Nanobody design against a Pseudonocardia anti-sigma factor antagonist

Target, an anti-sigma factor antagonist from Pseudonocardia: MHDPDTHSLRQDDPAPLRLDVDDRPDALVLVVGGEIDNTTVDSLREAMDRAVADLGDRHLVLDLAHVEFFGSAGIAVLVEALSGVWATAGAQQPFRIVVDDTRPVLRPIQVSGLESHLRLYSDLADALSGT

Starting nanobody, numbered sequentially along the chain: QVQLVESGGSLVQPGGSLRLSCAASGRDFSTLVMGWFRQAPGKEREFVAAIVWISDRTNYADSAKGRFTLSRDNTKNTVYLQMNSLKPDDTAVYYCAALALVTRGGSRRVDEYWGQGTQVTVSS

Here is the predicted structure of the unmutated complex.
């Protein structure tokens, strides 16, 4: 019989970081939810590395619309992704990011100064079309 | 402004080694990524290697893997490219490149910065 304190660990909270890959003919979409911090960021890095390796001629879309926390670890991943585009020979494919401006992702990106190097979209449909 | 200064380019024989360095300097900046590109005569500039400053993650072009090692000195804002087993095909001007955050007048901006290049020639 578990005590009451351990029952709170079975609670309703979703996993701290959620990742899903939507593999489309013209885009690879990495859908991210939950919290991006120092404890979760390695999982995101692994997913990003695999996405870049599998990308081919497609657009890479990072969907952050459901992210609930985005700290300095998140900024580091975005910098790493930009560096990875450098490493991909002949990479002309813009790295596209979906953000919801009511969520805590857009502001850190703006404050970090990265906005001019990133293609930000308000929803996935726009990111997929490139408009 | 950030200035990148490369050094270490030289003439070497095939199979030889060189160590390139690149120092970033300026006011009110933070290095985010530093790395190396190269351009051989008549070819487009191509990626060689880069390191992400905060995480130490490195990326290498396929042509560099196993032969080149990128490292950094955080205290000097400097990267080093150790090039071993050099081949004639490695002959190029090597350019240092950086993504850096510059704070000026209360605004923050990330820009790309490039050095003037250092010549590496591999020839018998």
């Amino acid at each position: 019989m578990h005590d009451p304190d351990t029952h709170s660990l079975r609670q309703d909270d979703p996993a701290p970081l959620r990742l899903d890959v939507d593999d489309r003919p013209d885009a690879l979409v990495l859908v991210v939810g939950g919290e991006i911090d120092n404890t979760t960021v390695d999982s995101l890095r692994e997913a990003m590395d695999r996405a870049v390796a599998d990308l081919g001629d497609r657009h890479l879309v990072l969907d952050l619309a459901h992210v609930e926390f985005f700290g300095s670890a998140g900024i580091a991943v975005l910098v790493e992704a930009l560096s990875g585009v450098w490493a991909t020979a002949g990479a002309q494919q813009p790295f596209r990011i979906v953000v919801d401006d009511t969520r805590p992702v857009l502001r850190p990106i703006q404050v970090s100064g990265l906005e001019s190097h990133l293609r930000l979209y308000s929803d996935l449909a726009d990111a997929l079309s490139g408009t | 402004q950030v200035q990148l200064v490369e050094s270490g380019g030289s003439l070497v024989q095939p199979g030889g080694s060189l160590r390139l360095s690149c120092a970033a300097s300026g006011r009110d900046f933070s290095t985010l990524v530093m790395g190396w590109f190269r351009q051989a005569p008549g070819k487009e500039r191509e990626f060689v290697a880069a390191i992400v400053w905060i995480s130490d993650r490195t990326n290498y072009a396929d042509s560099a893997k196993g032969r080149f090692t990128l490292s950094r000195d955080n205290t000097k804002n400097t990267v080093y490219l150790q090039m071993n087993s050099l081949k004639p095909d490695d002959t190029a001007v090597y350019y240092c490149a950086a993504l850096a955050l510059v704070t000026r007048g209360g605004s923050r901006r990330v820009d790309e910065y490039w050095g003037q290049g250092t010549q590496v020639t591999v020839s018998s």

All structures and binding effects described here were computed, and none was measured.

Round 1. The mutation N59Y replaced a CDR2 asparagine that hydrogen-bonded to the target's S83. Computed binding went down, and the starting design remained the incumbent, the best design so far. The variant could not be placed on the target with confidence. Tyrosine may have been too long and bulky to make the asparagine's close polar contact.

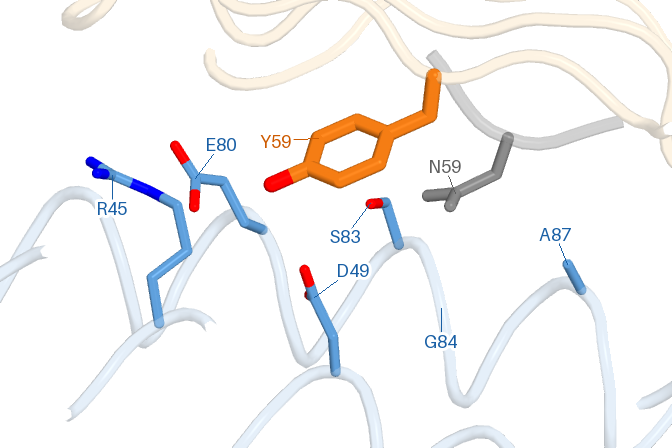
N59Y near the target's E80, S83, G84 and A87, with the old side chain in gray, the new one in orange and target residues in blue. These views use one predicted model apiece and draw its polar contacts as dashes; some don't hold up in repeat predictions, and the text doesn't count them.

Round 2. S55D, R57K and R109K were made together. In CDR2, S55 hydrogen-bonded to the target's E80, while R57 packed on E80 and formed salt bridges with it and the target's D49, despite lying near the target's positive R45. R109 in CDR3 only grazed the target's G113. The set was expected to hurt and was dropped. No reliable pose emerged. An aspartate facing E80 could be repelled, and lysine offers fewer hydrogen bonds than arginine, but these effects were not separated.

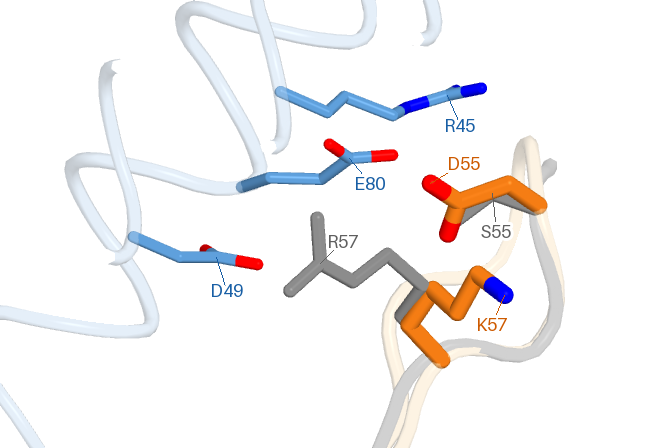
S55D and R57K, laid onto the earlier pose, with the target's R45, D49 and E80.

Round 3. L101Q changed a CDR3 leucine that packed on G113, a loop residue of the target. Computed binding rose sharply, and the variant became the incumbent. Q101 hydrogen-bonded to the backbone of the target's S112. Two binder contacts disappeared, I54's packing on the target's A76 and R108's hydrogen bond to the target's V111 backbone. Glycine gives leucine little to pack against, so an amide able to reach exposed backbone probably suited this spot better.

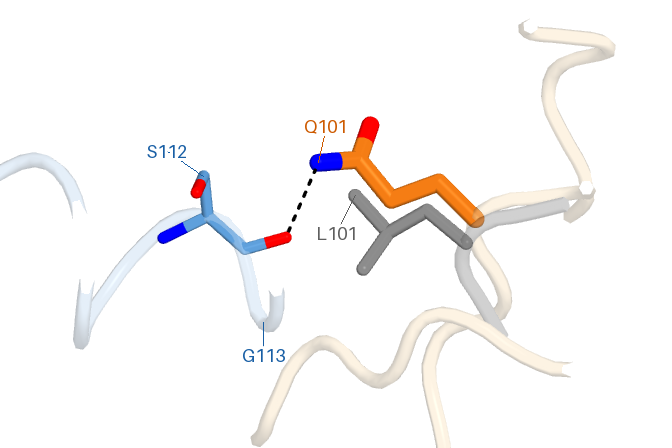
L101Q beside the target's S112 and G113.

Round 4. N59F was paired with R109L. In the incumbent, N59 hydrogen-bonded to the target's S83 and packed on its A87, and R109 brushed its G113. The pair was expected to hurt badly and was discarded. F59 packed on the target's E80, S83 and G84 without the hydrogen bond, while L109 remained peripheral. The binder's V33 lost its packing on S83, and its A97 lost contact with the target's W86. Together with round 1, this suggested that a ring at 59 disturbs the fit against this helix, although R109L may have contributed.

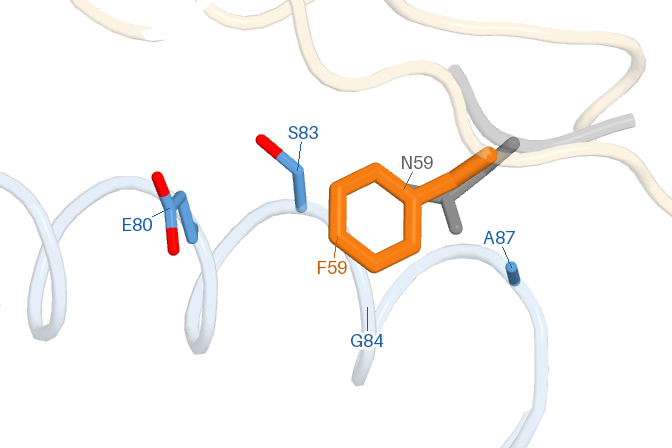
N59F with the target's E80, S83, G84 and A87.

Round 5. S55K and E112W altered two polar contacts. The binder's S55 hydrogen-bonded to the target's E80, and the binder's E112, in CDR3, both packed on and hydrogen-bonded to the target's W86. Computed binding fell steeply, so neither mutation was kept. The model found no convincing pose. Tryptophan cannot replace glutamate as a hydrogen-bond acceptor, and lysine, though opposite in charge to E80, may have been too long for serine's place.

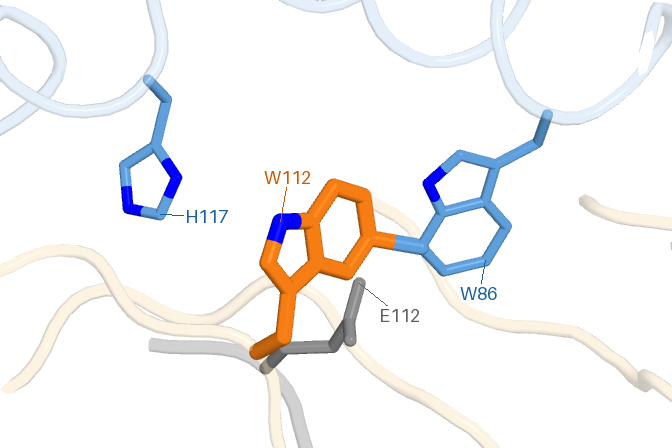
E112W near the target's W86 and H117.

Round 6. S55L changed only the CDR2 serine bonded to the target's E80. This was expected to hurt severely, and the incumbent stood. The complex could no longer be modelled with confidence. Leucine removes the hydroxyl and puts a larger, nonpolar group beside a carboxylate, which pointed to a need for a small hydrogen-bond donor here.

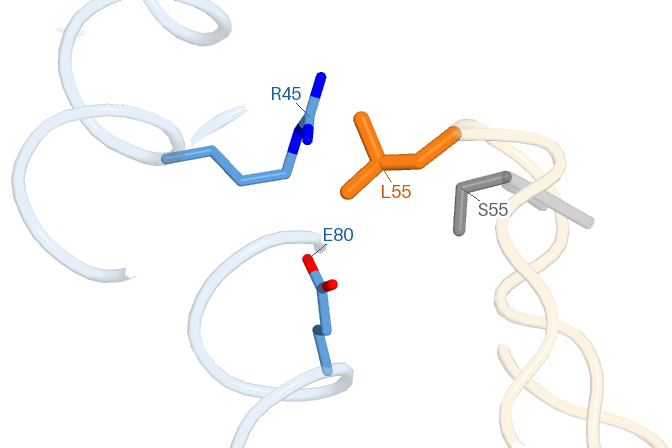
S55L with the target's R45 and E80.

Round 7. L32I and Q101N were both conservative mutations. L32 in CDR1 packed on the target's V79, and Q101 bonded to the backbone of the target's S112. Computed binding dropped a long way, and the pair was rejected. I32 hardly reached V79, and N101 made only a glancing contact with the target's G113. Isoleucine branches nearer the backbone and asparagine is one carbon shorter than glutamine, so either or both may have lacked the reach required.

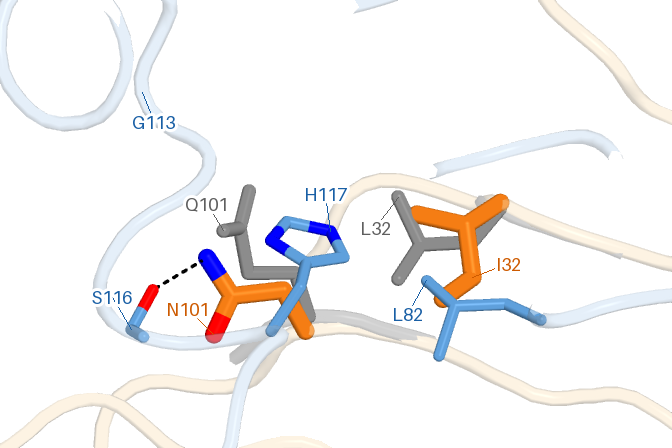
L32I and Q101N, with the old binder laid onto the new pose and the target's L82, G113, S116 and H117 drawn.

Round 8. V33T was combined with R57D. V33 in CDR1 packed on the target's S83 and W86. R57 packed on the target's R45 and E80 and formed salt bridges with its D49 and E80. The combination was expected to hurt a great deal and went no further. Its pose was uncertain. Aspartate might have suited R45, but it would face two acidic residues, and threonine brought a hydroxyl into a largely nonpolar contact. Either change could account for the loss.

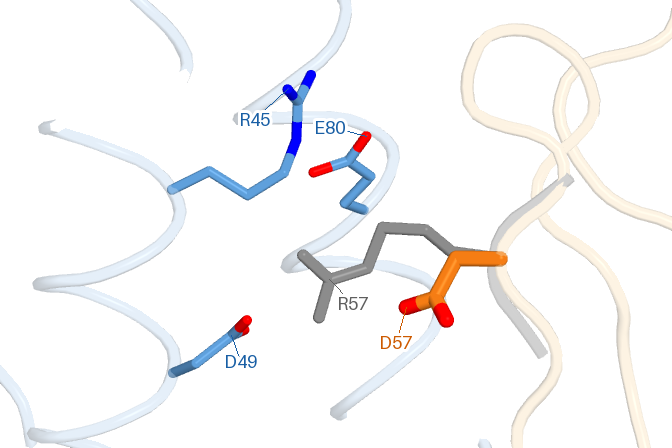
R57D, laid onto the earlier pose, among the target's R45, D49 and E80.

Round 9. V33P, S55P and R57P put proline in place of the valine against the target's S83 and W86 and of the serine and arginine that held its E80. Computed binding went far down, leaving the incumbent unchanged. No trustworthy pose was obtained. Proline can supply neither the hydrogen bond nor the salt bridge to E80, and its constrained backbone may also have reshaped CDR1 and CDR2.

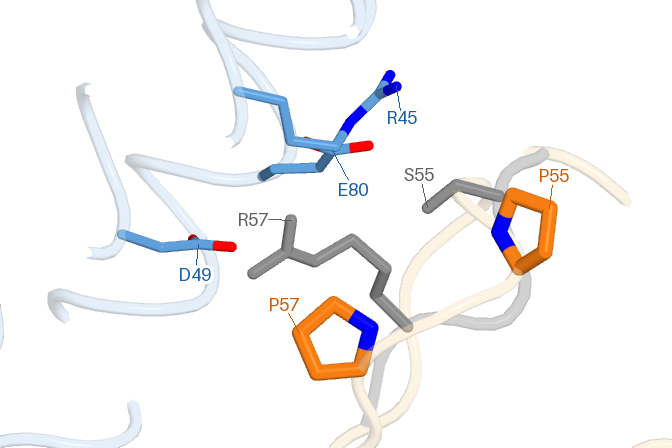
S55P and R57P, laid onto the earlier pose, with the target's R45, D49 and E80.

Round 10. The mutations were V52Q, R108S and E112W. V52 in CDR2 packed on the target's E80, R108 in CDR3 skimmed the target's V111, S112 and G113, and the binder's E112 packed on and bonded to the target's W86. A large drop in computed binding ruled the set out. The binder again had no well-defined placement. Glutamine may have crowded the space valine filled, and E112W was shared with round 5, but neither was tested alone.

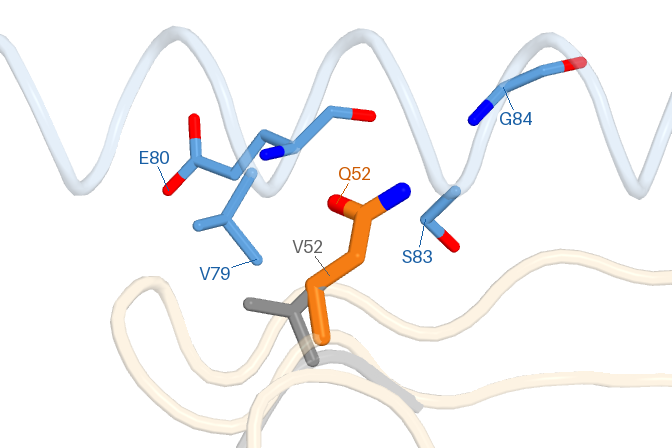
V52Q, laid onto the earlier pose, near the target's V79, E80, S83 and G84.

Round 11. L32H replaced the CDR1 leucine resting on the target's V79. Computed binding went down markedly, and the mutation was set aside. H32 packed on the target's V79 and S112 and hydrogen-bonded to the S112 backbone, while the binder's Q101 lost its own bond to that backbone. The binder's V52 gained packing on V79, and its I54 on the target's S72 and A76, but R57 lost its salt bridge to the target's D49. In this setting, histidine may have competed with Q101, with the added packing failing to repay the lost polar contacts.

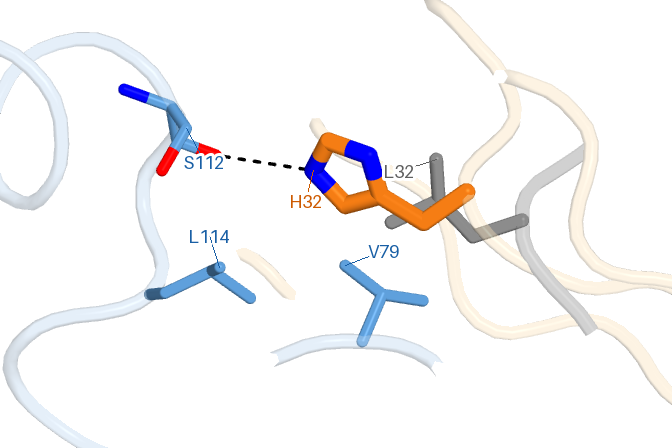
L32H with the target's V79, S112 and L114.

Round 12. A97K and V110A both lay in CDR3. A97 packed on the target's W86, and V110 on the target's G113, L114 and H117. The pair was expected to help, and it joined L101Q in a new incumbent. K97 still packed on W86, while A110 made a backbone-to-backbone hydrogen bond with G113 and a backbone hydrogen bond to H117. The binder's V52 gained packing on the target's V79 and its R108 on the target's S112, though its L99 left W86. Alanine may have let the two backbones approach, and lysine's hydrocarbon stem can lie against a tryptophan ring, but the gain could not be assigned to either alone.

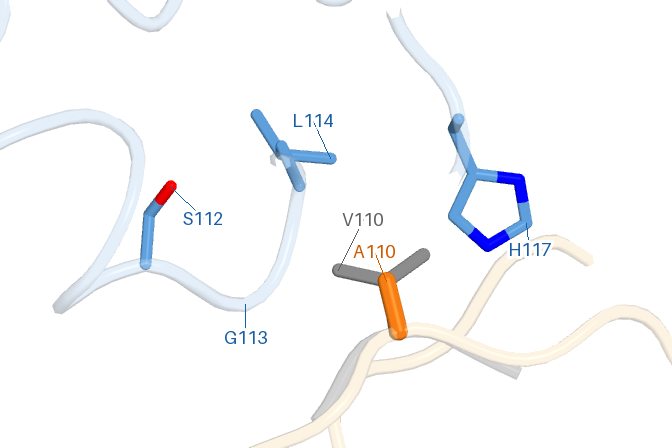
V110A with the target's S112, G113, L114 and H117.

Round 13. L32H was tried with A98V and R109T. L32 packed on the target's V79, while A98 and R109 in CDR3 made only marginal contact with the target's W86 and G113, respectively. Computed binding declined heavily, and none of the three was adopted. With no dependable pose, there were no contacts to explain the result. One possibility was that the branched valine at 98 disturbed the base of CDR3.

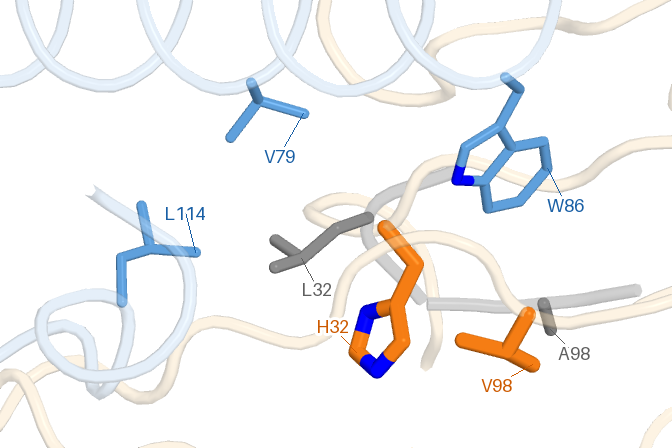
L32H and A98V, laid onto the earlier pose, with the target's V79, W86 and L114.

Round 14. A50M enlarged a CDR2 alanine that packed on the target's W86. The mutation was expected to hurt considerably and was not retained. M50 packed on the target's S83 instead of W86, and the binder's V52 lost contact with the target's V79. Alanine's small size probably left room for the tryptophan to settle against the binder, which methionine would obstruct.

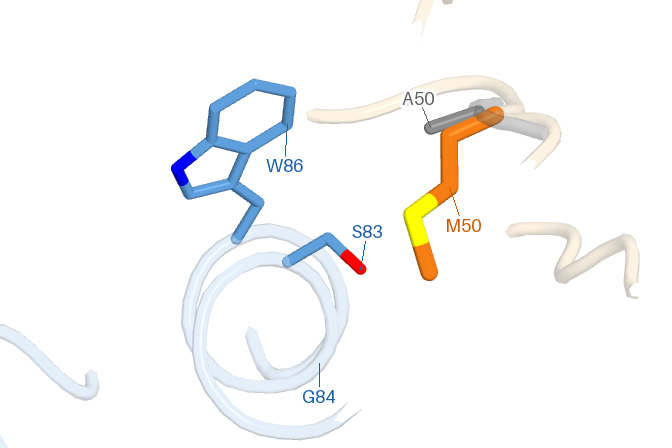
A50M near the target's S83, G84 and W86.

Round 15. L32H, R108G and R109T were introduced together. L32 packed on the target's V79, R108 packed on its S112, and R109 lightly touched its G113. Computed binding went up, and all three entered the incumbent. H32 packed on the target's V79 and L114 and bonded to the S112 backbone. This time Q101 switched to the backbone of the target's V111 and packed on S112, so both binder residues had a hydrogen-bond partner. G108 and T109 made only faint contacts, and the binder's R57 gained packing on the target's R45. Glycine may have freed CDR3 to accommodate the histidine. However, this variant differed from round 13 both in having R108G and in lacking A98V, so either could explain the reversal.

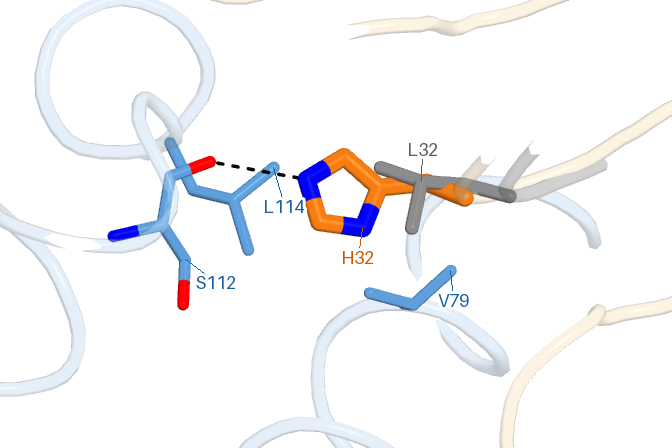
L32H beside the target's V79, S112 and L114.

Round 16. S55E was paired with A98L. S55 hydrogen-bonded to the target's E80, and A98 sat at the fringe of the target's W86. Computed binding fell substantially, and the incumbent was retained. The binder took a different pose, in which neither new residue kept a stable contact with the target. Repulsion between E55 and E80 was a plausible cause, as was extra bulk at 98, echoing round 13.

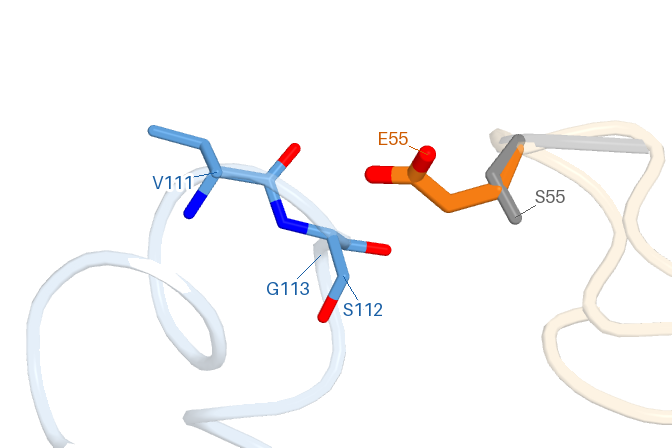
S55E, with the old binder laid onto the new pose and the target's V111, S112 and G113 drawn.

The best design was that of round 15, carrying L32H, A97K, L101Q, R108G, R109T and V110A. Its computed binding was far above that of the start, and its interface was predicted with confidence.

Final sequence: QVQLVESGGSLVQPGGSLRLSCAASGRDFSTHVMGWFRQAPGKEREFVAAIVWISDRTNYADSAKGRFTLSRDNTKNTVYLQMNSLKPDDTAVYYCKALAQVTRGGSGTADEYWGQGTQVTVSS

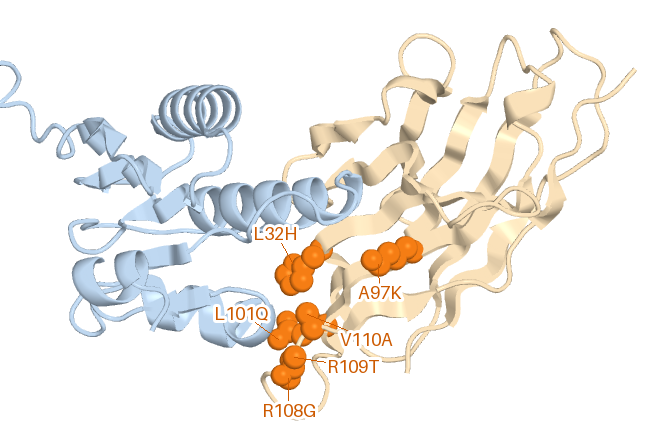
The final complex, with the target in pale blue, the binder in pale orange and side chains that differ from the start as orange spheres.

The predictions favored a binder that encloses the target's W86 with nonpolar surface. This came from V33, the framework residues F37 and F47, a small A50 and, probably through its stem, K97. Along the same target helix, the binder's V52 packed on V79 and E80, and its I54 on A76. The target's E80 was best served by a small donor and a positive partner, S55 and R57.

At the target's V111 to H117, the predictions favored hydrogen bonds involving backbone. The binder's Q101 reached V111, its small A110 bonded through its own backbone to G113 and H117, and its L99 packed on H117. Histidine at binder position 32 bonded to the target's S112, but appeared in an improved design only alongside the remodelled CDR3 with G108 and T109.

The clearest things to avoid were added bulk at binder position 50, leucine at 55 and tyrosine at 59. Evidence from combined mutations also argued, less firmly, against acidic residues facing the target's E80, prolines at the CDR1 and CDR2 contacts, a shorter amide at binder position 101, larger residues at 98 and tryptophan in place of the binder's E112.